# Substitutions in a nanobody designed against a bacterial P-II protein

The starting design is a 113-residue nanobody that sits against a largely helical surface of its target, a bacterial nitrogen regulatory protein of the P-II family. All structures and binding effects here are computed, not measured.

Target sequence: MESHRRKLLTIVTEAVLESTLVRDIEQHHAHGYTITDARGKGSRGVRGAGWEANSNIRIEVVCDAVIAEGLAAHLREHYYEDYAMILFLSDVEVLRPAKF

Starting design: DVQLQASGGGSVQAGGSLRLSCVASQNILSDMINGWYRQVPGSQRERVALIDGDRTAYAGSVEGRFTISRDNAKNSIYLQMNNLKPEDSAVYYCRAKRPSSYWGQGTQVTVSS

Structure prediction before any mutation:
């Protein structure tokens, strides 16, 4: 039976990572994602002078909890040390669960 | 297993140009984050430029002067360095990552005033 509850994984990170993250999302079998350009200011998460906060993207992935948690762990393991990246896990209710 | 060979370093006067090349042993650079880093003795290796897909990113100190590019048919990435300054002197390393990192051996760039 279809549950309406899913996870929303939100990734805010450097825009240059877009292609890499799309590949990772697809390899973790997420069904889809939404990418928007982002601007903001926050504490530094990237080593090195000169990296600008306004070169960021926000990626949103709605998927089941197992996929969301696996993808989040993968991103933390492989990108947190080298790149600016913030991850959020949220609970959401989807209105068409068969699509997620 | 990916092996990277960096080349194109040398000595140049300030204001000059150099073009660095990095050749991969396998035809997989298009699936990886590629970049150039540099290191001065006694300092940490620092990020200079990245390329992945259609996107690039640059350190602020080189933006407008350096251009990273990739030629997938030649399994190569390049760094075009224009208007070079003495503070650009360093050993330059290429990197490819997905998710493991592969590093070239480095090529020396020396810019004299």
């Amino acid at each position: 039976m279809e549950s309406h509850r899913r996870k929303l994984l939100t990734i805010v990170t450097e825009a240059v990572l877009e292609s890499t993250l799309v590949r990772d999302i697809e390899q973790h079998h997420a069904h889809g994602y939404t990418i928007t350009d982002a601007r903001g200011k926050g504490s530094r998460g990237v080593r090195g002078a000169g990296w600008e906060a306004n070169s960021n993207i926000r990626i949103e992935v709605v998927c089941d909890a197992v996929i969301a948690e696996g993808l989040a762990a993968h991103l933390r393991e492989h990108y947190y040390e080298d790149y600016a990246m913030i991850l959020f896990l949220s609970d959401v209710e989807v209105l068409r669960p068969a699509k997620f | 297993d990916v092996q990277l060979q960096a080349s194109g370093g040398g000595s140049v006067q300030a204001g000059g140009s150099l073009r660095l090349s990095c050749v991969a042993s396998q035809n997989i650079l298009s699936d990886m984050i590629n970049g150039w880093y540099r290191q001065v003795p006694g300092s940490q290796r620092e990020r200079v430029a990245l390329i992945d897909g259609d996107r690039t990113a640059y350190a602020g100190s080189v933006e407008g002067r350096f251009t990273i590019s990739r030629d997938n048919a030649k399994n190569s990435i390049y760094l075009q360095m224009n208007n070079l300054k003495p503070e650009d002197s360093a050993v330059y390393y290429c990197r490819a990552k997905r998710p493991s990192s592969y590093w070239g051996q480095g090529t020396q760039v020396t810019v004299s005033s």

Numbering is sequential along each chain, not by an antibody scheme. Residues belong to the binder unless marked as the target's.

Ile33, Leu50 and Ala57 cover a hydrophobic patch formed by target Val16, Leu17, Trp51 and Tyr83. Framework Arg47 pairs with target Glu14. CDR2 lies along target Ala15 to Arg23, while CDR3 spans from target Arg23 and Gln27 to target His78 and Asp82.

Each mutant is made from, and compared with, the parent sequence, meaning the best design so far.

## Mutant 1: Asp56 and Phe58

Aspartate in place of Thr56 accompanies phenylalanine in place of Tyr58. Thr56 grazes target Val16, and Tyr58 target Gly50 and Trp51. Predicted binding remains comparable, and the parent sequence stands. Both new residues stay at the margin, which probably explains the tolerance.

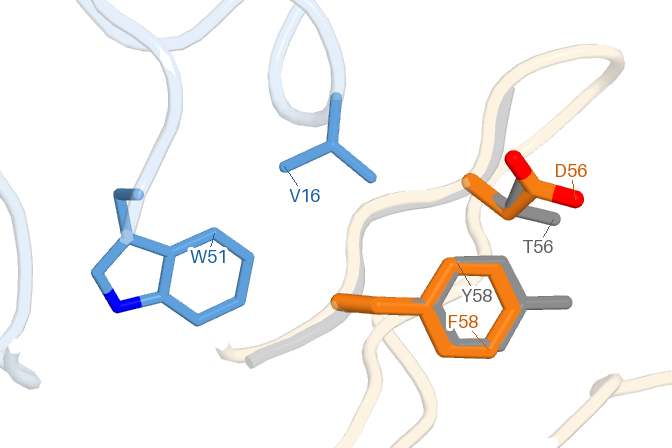
Asp56 and Phe58 near target Val16 and Trp51, with old side chains gray, new ones orange and target residues blue. Here and below, any dashes link polar atoms that lie close in one sampled model; a bond that most other predictions lack is treated as absent in the text.

## Mutant 2: Gly30 and Tyr55

This mutant has glycine in place of Ser30, which brushes target Arg23, and tyrosine in place of Arg55, which hydrogen-bonds to the target Ala15 backbone and pairs with target Glu18 and Asp37. Here the substitutions sharply lower predicted binding and are discarded. No reliable pose emerges. Losing a positive charge beside two carboxylates is a plausible but unisolated cause.

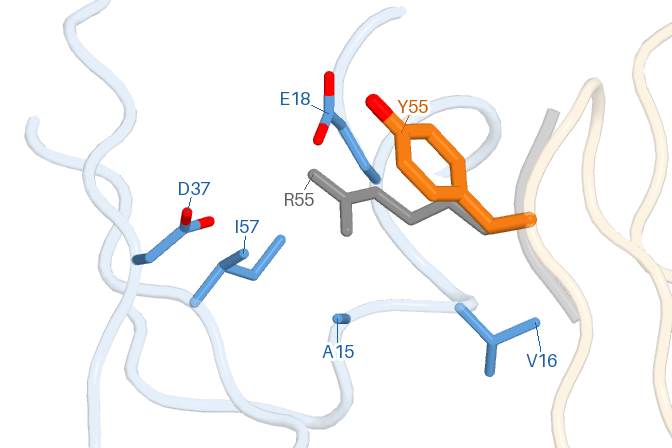
Tyrosine in place of Arg55, overlaid on the parent pose, with target Ala15, Val16, Glu18 and Asp37.

## Mutant 3: Pro53 and Gly98

Proline in place of Gly53 comes with glycine in place of Arg98. Gly53 skims target Ser19; Arg98 rests against the like-charged target Arg23 and hydrogen-bonds to target Gln27. The model suggests lower affinity than before, so neither is kept. Gly98 makes no lasting contact, and Asp52, next to the proline, loses its bonds to target Thr20 and Arg23. Either loss could contribute.

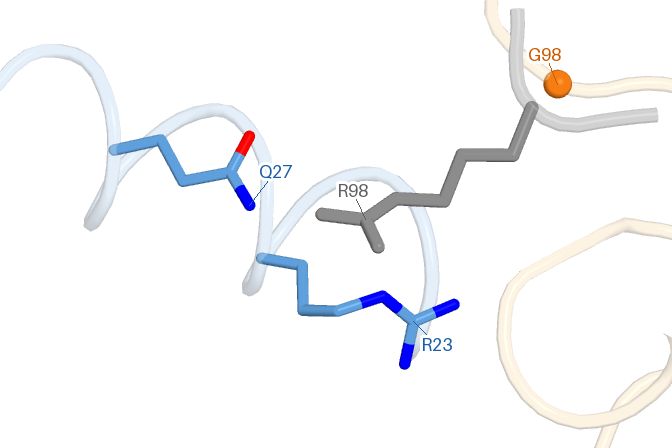
Glycine in place of Arg98, with target Arg23 and Gln27.

## Mutant 4: Thr31

Threonine in place of Asp31 alters a CDR1 residue whose backbone hydrogen-bonds to target Arg23. Computed affinity does not move appreciably, and Asp31 stays. The bond persists, presumably because it needs no particular side chain.

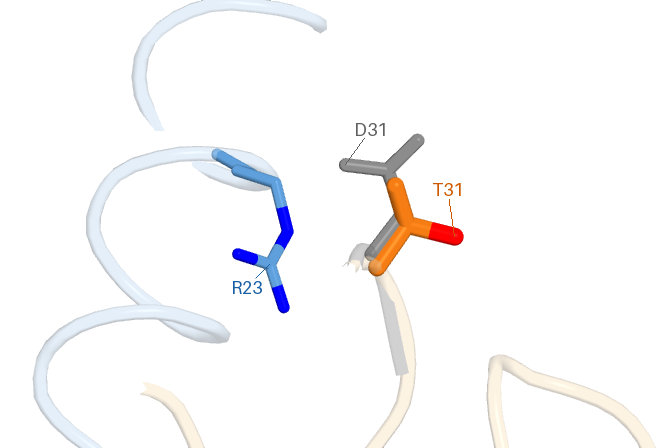
Threonine in place of Asp31, with target Arg23.

## Mutant 5: Gly100

Glycine in place of Ser100 removes a CDR3 side chain with no stable target contact. The mutant is predicted to bind as before and is not carried forward. Gly100 is equally unengaged, consistent with a position outside the interface.

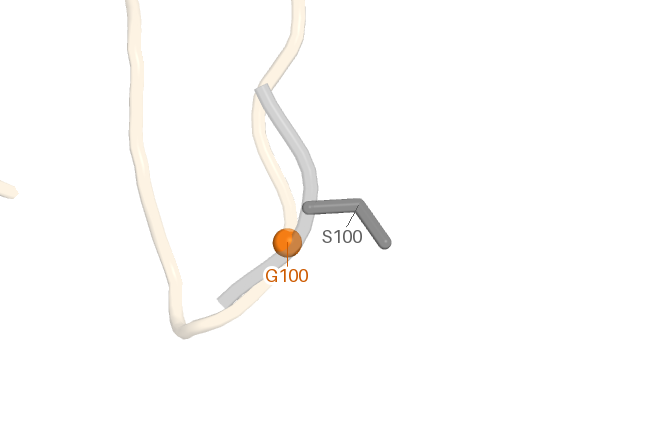
Glycine in place of Ser100, with no target residue near enough to draw.

## Mutant 6: His58 and Leu97

Histidine in place of the peripheral Tyr58 accompanies leucine in place of Lys97. The lysine hydrogen-bonds to the target His78 backbone, lies against target Tyr79 and Tyr83, and pairs with target Asp82. Per the model, affinity probably falls steeply, and both are dropped. The binder cannot be placed confidently. Leucine's lack of an ammonium group is a likely cause, though His58 may contribute.

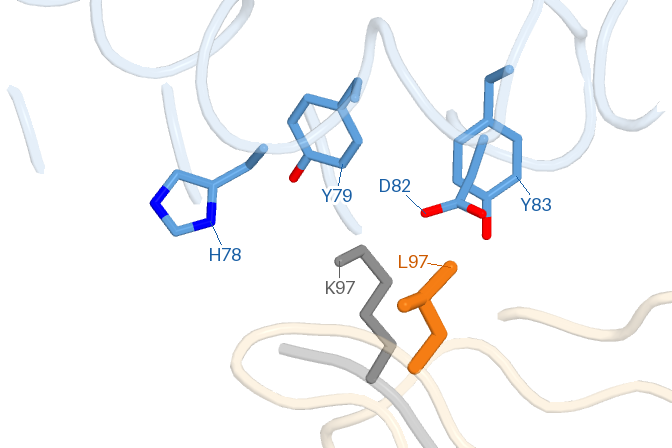
Leucine in place of Lys97, with target His78, Tyr79, Asp82 and Tyr83.

## Mutant 7: Pro33 and Phe52

Proline in place of Ile33 comes with phenylalanine in place of Asp52. Ile33 touches target Leu17, Thr20 and Tyr83; Asp52 bonds to target Thr20 and Arg23. Predicted binding deteriorates, leaving the parent sequence unchanged. Pro33 still meets the hydrophobic patch, but Phe52 merely leans on target Ser19, and Arg55 loses its bond to target Ala15. The lost polar contacts may explain the decline.

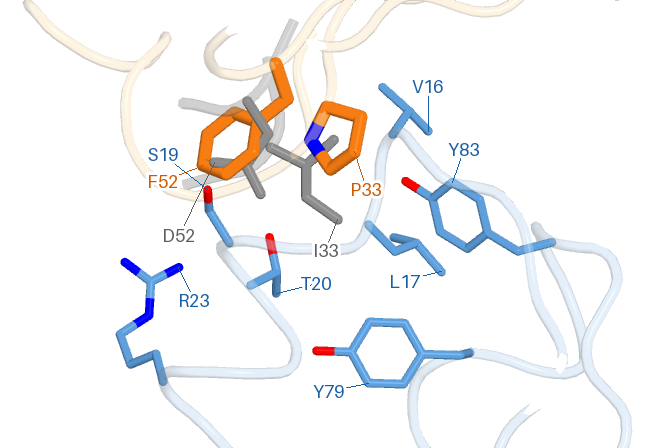
Pro33 and Phe52 with target Val16, Leu17, Ser19, Thr20, Arg23 and Tyr83.

## Mutant 8: Asn52 and Glu58

This mutant has asparagine in place of Asp52, the partner of target Thr20 and Arg23, and glutamate in place of the peripheral Tyr58. Here the pair raises predicted binding, and both enter the parent sequence. Asn52 gives up the salt bridge, still bonds to target Thr20, and adds packing and a hydrogen bond to the backbone at target Val16. Unlike a carboxylate, an amide can donate to a carbonyl, which may explain the gain. Glu58 makes no lasting contact, but its contribution is not separated.

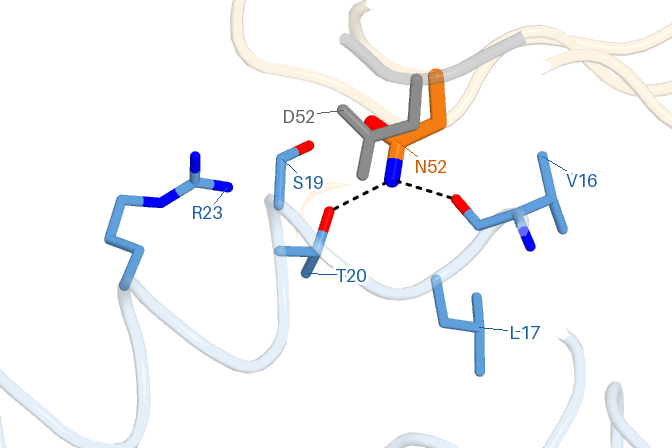
Asparagine in place of Asp52, with target Val16, Ser19, Thr20 and Arg23.

## Mutant 9: Tyr55 and Pro57

Tyrosine in place of Arg55 accompanies proline in place of Ala57. Arg55 bonds to target Ala15 and Glu18, while Ala57 now only grazes target Val16. The model suggests reduced affinity, and neither is retained. Pro57 meets target Val16 and Trp51, and Tyr55 covers target Ala15 and Val16 without arginine's polar bonds. Those missing bonds, and reduced Ile33 packing, probably outweigh the new contacts.

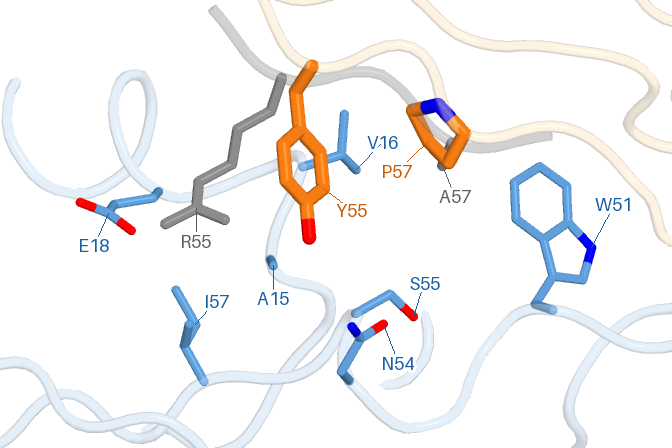
Tyr55 and Pro57 with target Ala15, Val16, Glu18 and Trp51.

## Mutant 10: Asn53 and Tyr55

Asparagine in place of Gly53, which skims target Ser19, joins tyrosine in place of Arg55, the partner of target Ala15 and Glu18. Computed affinity moves downward, and the parent sequence stands. Asn53 gains a hydrogen bond to target Ser19, apparently too little to offset the same losses at position 55 and Ile33.

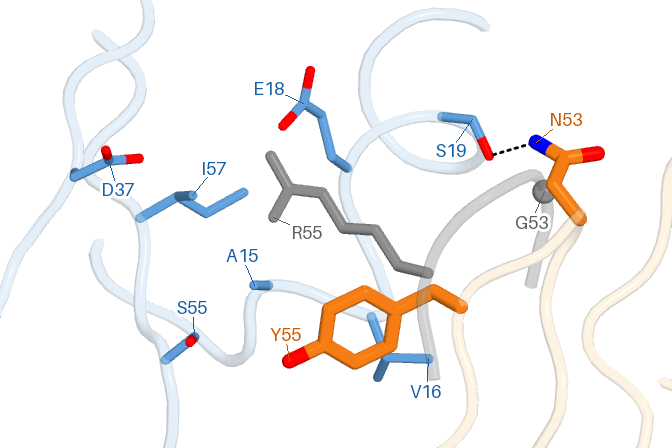
Asn53 and Tyr55 with target Ala15, Val16, Glu18 and Ser19.

## Mutant 11: Thr52

Threonine in place of Asn52 changes the residue that hydrogen-bonds to both target Val16 and Thr20. The mutant is predicted to bind more loosely and is set aside. Thr52 keeps the contacts with target Val16 but not the bond to target Thr20, suggesting that its shorter side chain cannot bridge the two.

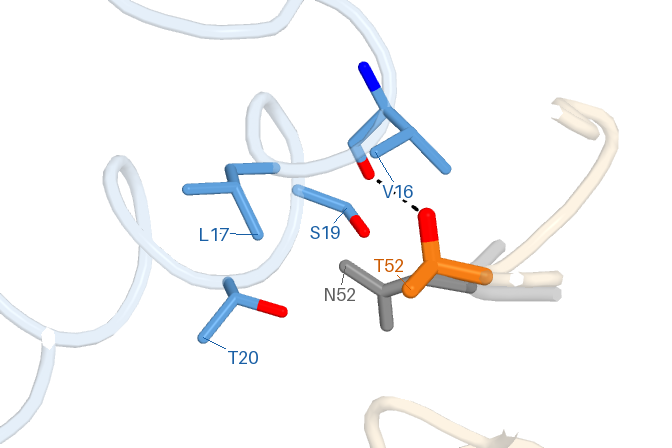
Threonine in place of Asn52, with target Val16, Leu17, Ser19 and Thr20.

## Mutant 12: His52

Histidine in place of Asn52 alters the same link to target Val16 and Thr20. Per the model, this probably lowers affinity greatly, so Asn52 stays. His52 presses against target Val16, Ser19 and Thr20 and bonds to the backbone of the last, but loses asparagine's hydrogen bonds. The larger ring seems unable to reproduce the amide's geometry.

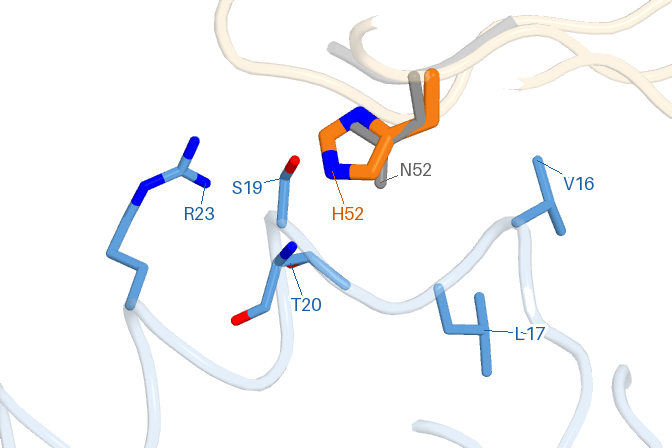
Histidine in place of Asn52, with target Val16, Ser19, Thr20 and Arg23.

## Mutant 13: Tyr98

Tyrosine in place of Arg98 replaces a positive side chain lying near target Arg23. Predicted binding improves, and Tyr98 joins the parent sequence. It lies against target Thr20, Arg23 and Asp24 and hydrogen-bonds to target Arg23, Asp24 and Gln27. Relief of charge repulsion and a broader fit against the helix probably both help.

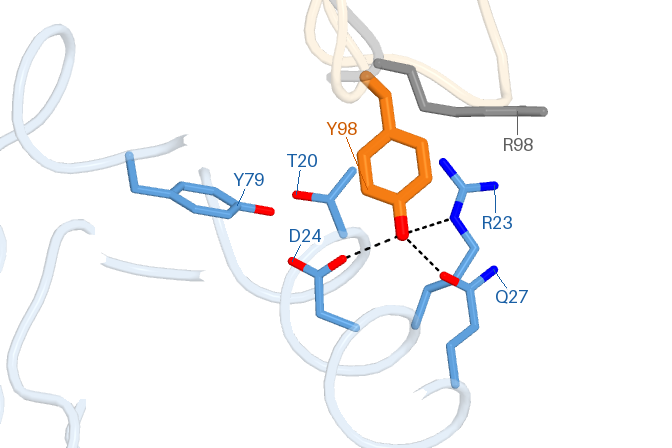
Tyrosine in place of Arg98, with target Thr20, Arg23, Asp24 and Gln27.

## Mutant 14: Lys95

Lysine in place of Arg95 changes a salt-bridge partner of target Asp82. Here the substitution lowers predicted binding and is not kept. The bridge survives, but Asn52 loses a hydrogen bond to target Ser19 and Tyr98 its packing with target Asp24, while Ile33 and Lys97 gain packing. These mixed shifts do not clearly explain the result.

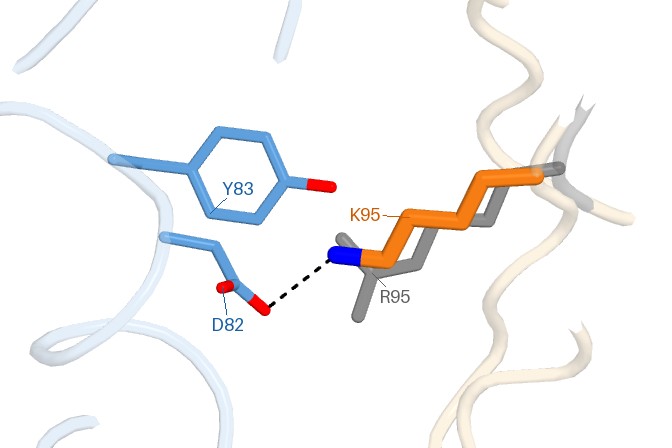
Lysine in place of Arg95, with target Asp82 and Tyr83.

## Mutant 15: Leu51 and Tyr55

Leucine in place of Ile51, which brushes target Val16, accompanies tyrosine in place of Arg55, bonded to target Ala15 and Glu18. The model suggests lower affinity than before, and both are discarded. Leu51 has no stable contact, Tyr55 again offers only packing, and Lys97 loses its bridge to target Asp82. Every Tyr55 mutant fares worse, which implicates the loss of arginine, although none tests it alone.

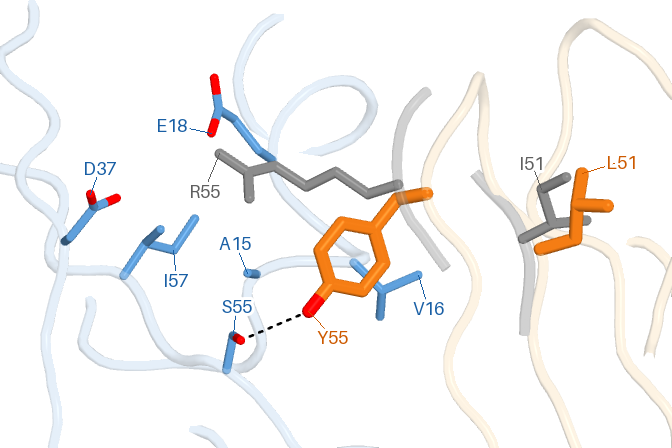
Leu51 and Tyr55 with target Ala15, Val16, Glu18 and Asp37.

## Mutant 16: Thr33 and Pro59

Threonine in place of Ile33 comes with proline in place of Ala59. Ile33 rests on target Thr20 and Tyr83, whereas Ala59 has no persistent contact. Computed affinity moves sharply downward, and the parent sequence stands. Thr33 retains only target Tyr83, and Pro59 remains unengaged. Poorer hydrophobic cover or backbone strain may be responsible, but the contacts hardly account for so large a drop.

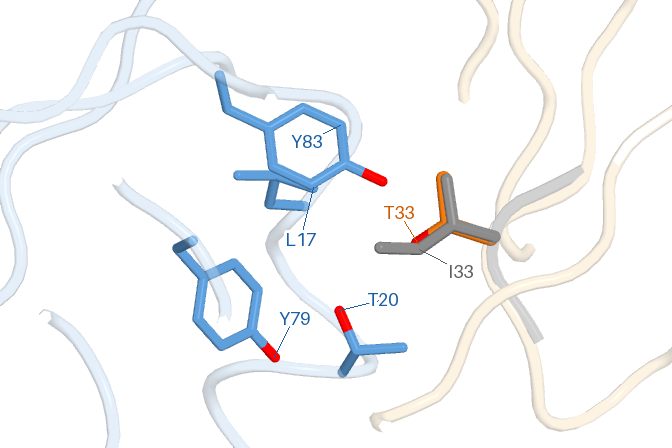
Threonine in place of Ile33, with target Leu17, Thr20, Tyr79 and Tyr83.

## Mutant 17: Ile52 and Asp98

Isoleucine in place of Asn52 accompanies aspartate in place of Tyr98. Asn52 bonds to target Val16, Ser19 and Thr20, and Tyr98 to target Arg23, Asp24 and Gln27. The mutant is predicted to bind far more loosely and is dropped. Its pose is uncertain, but both changes could hurt: isoleucine's side chain cannot hydrogen-bond, and aspartate would bring negative charge near target Asp24.

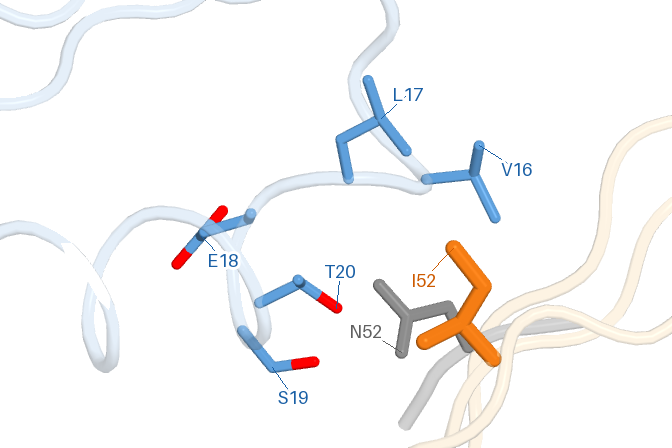
Isoleucine in place of Asn52, with target Val16, Ser19 and Thr20.

## Mutant 18: Leu99 and Asp101

Leucine in place of Pro99, which touches target His78, joins aspartate in place of Ser101, which has no lasting contact. Per the model, the pair probably boosts affinity, and both are kept. Leu99 still meets target His78, and Asp101 stays unengaged. Ile33 regains target Leu17, while Lys97 loses target Tyr83 and Tyr98 its bond to target Gln27. CDR3 may settle differently, but the contacts neither explain the gain nor assign it to one substitution.

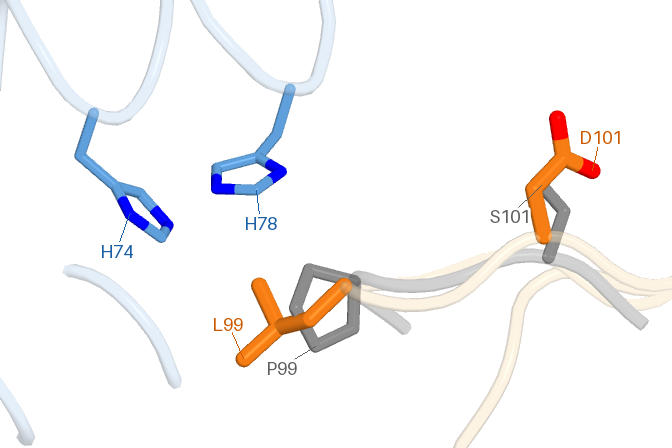
Leu99 and Asp101 with target His74 and His78.

## The final design and what the predictions favor

The best design overall carries Asn52, Glu58, Tyr98, Leu99 and Asp101. It is predicted to bind far better than the starting design, with a confidently modelled interface.

Final design: DVQLQASGGGSVQAGGSLRLSCVASQNILSDMINGWYRQVPGSQRERVALINGDRTAEAGSVEGRFTISRDNAKNSIYLQMNNLKPEDSAVYYCRAKYLSDYWGQGTQVTVSS

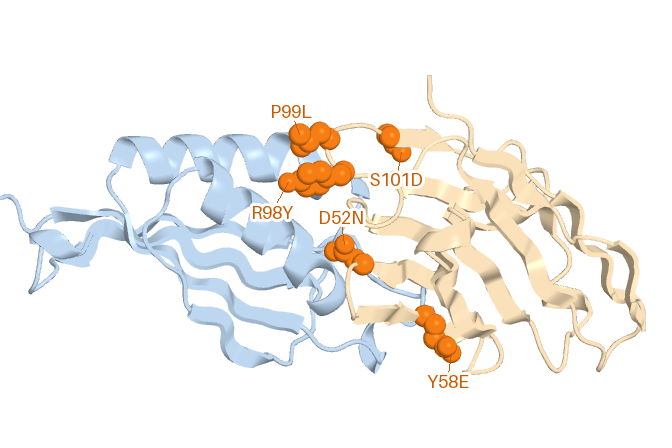
The final complex, with the target pale blue, the binder pale orange and side chains that differ from the start as orange spheres.

The predictions favor a hydrophobic center, with Ile33, Leu50 and Ala57 over target Val16, Leu17, Trp51 and Tyr83. Along the adjoining target helix, they favor a compact amide at position 52, bonding to target Val16, Ser19 and Thr20, and a neutral, hydrogen-bonding aromatic at 98, against target Arg23 and Asp24. Basic residues meet the surrounding acids: Arg47 pairs with target Glu14, Arg55 with target Glu18, and Arg95 and Lys97 with target Asp82. Arg47 and Leu50 are never varied, so their roles rest on contacts alone. Leu99 and Asp101 are favored as a pair, while positions 31, 56, 58 and 100 tolerate some change.

Single substitutions argue against threonine or histidine at 52 and lysine at 95. Paired substitutions argue, less directly, against replacing Arg55 or Lys97 with uncharged residues, and against proline or threonine at 33, hydrophobic side chains at 52, and glycine or aspartate at 98.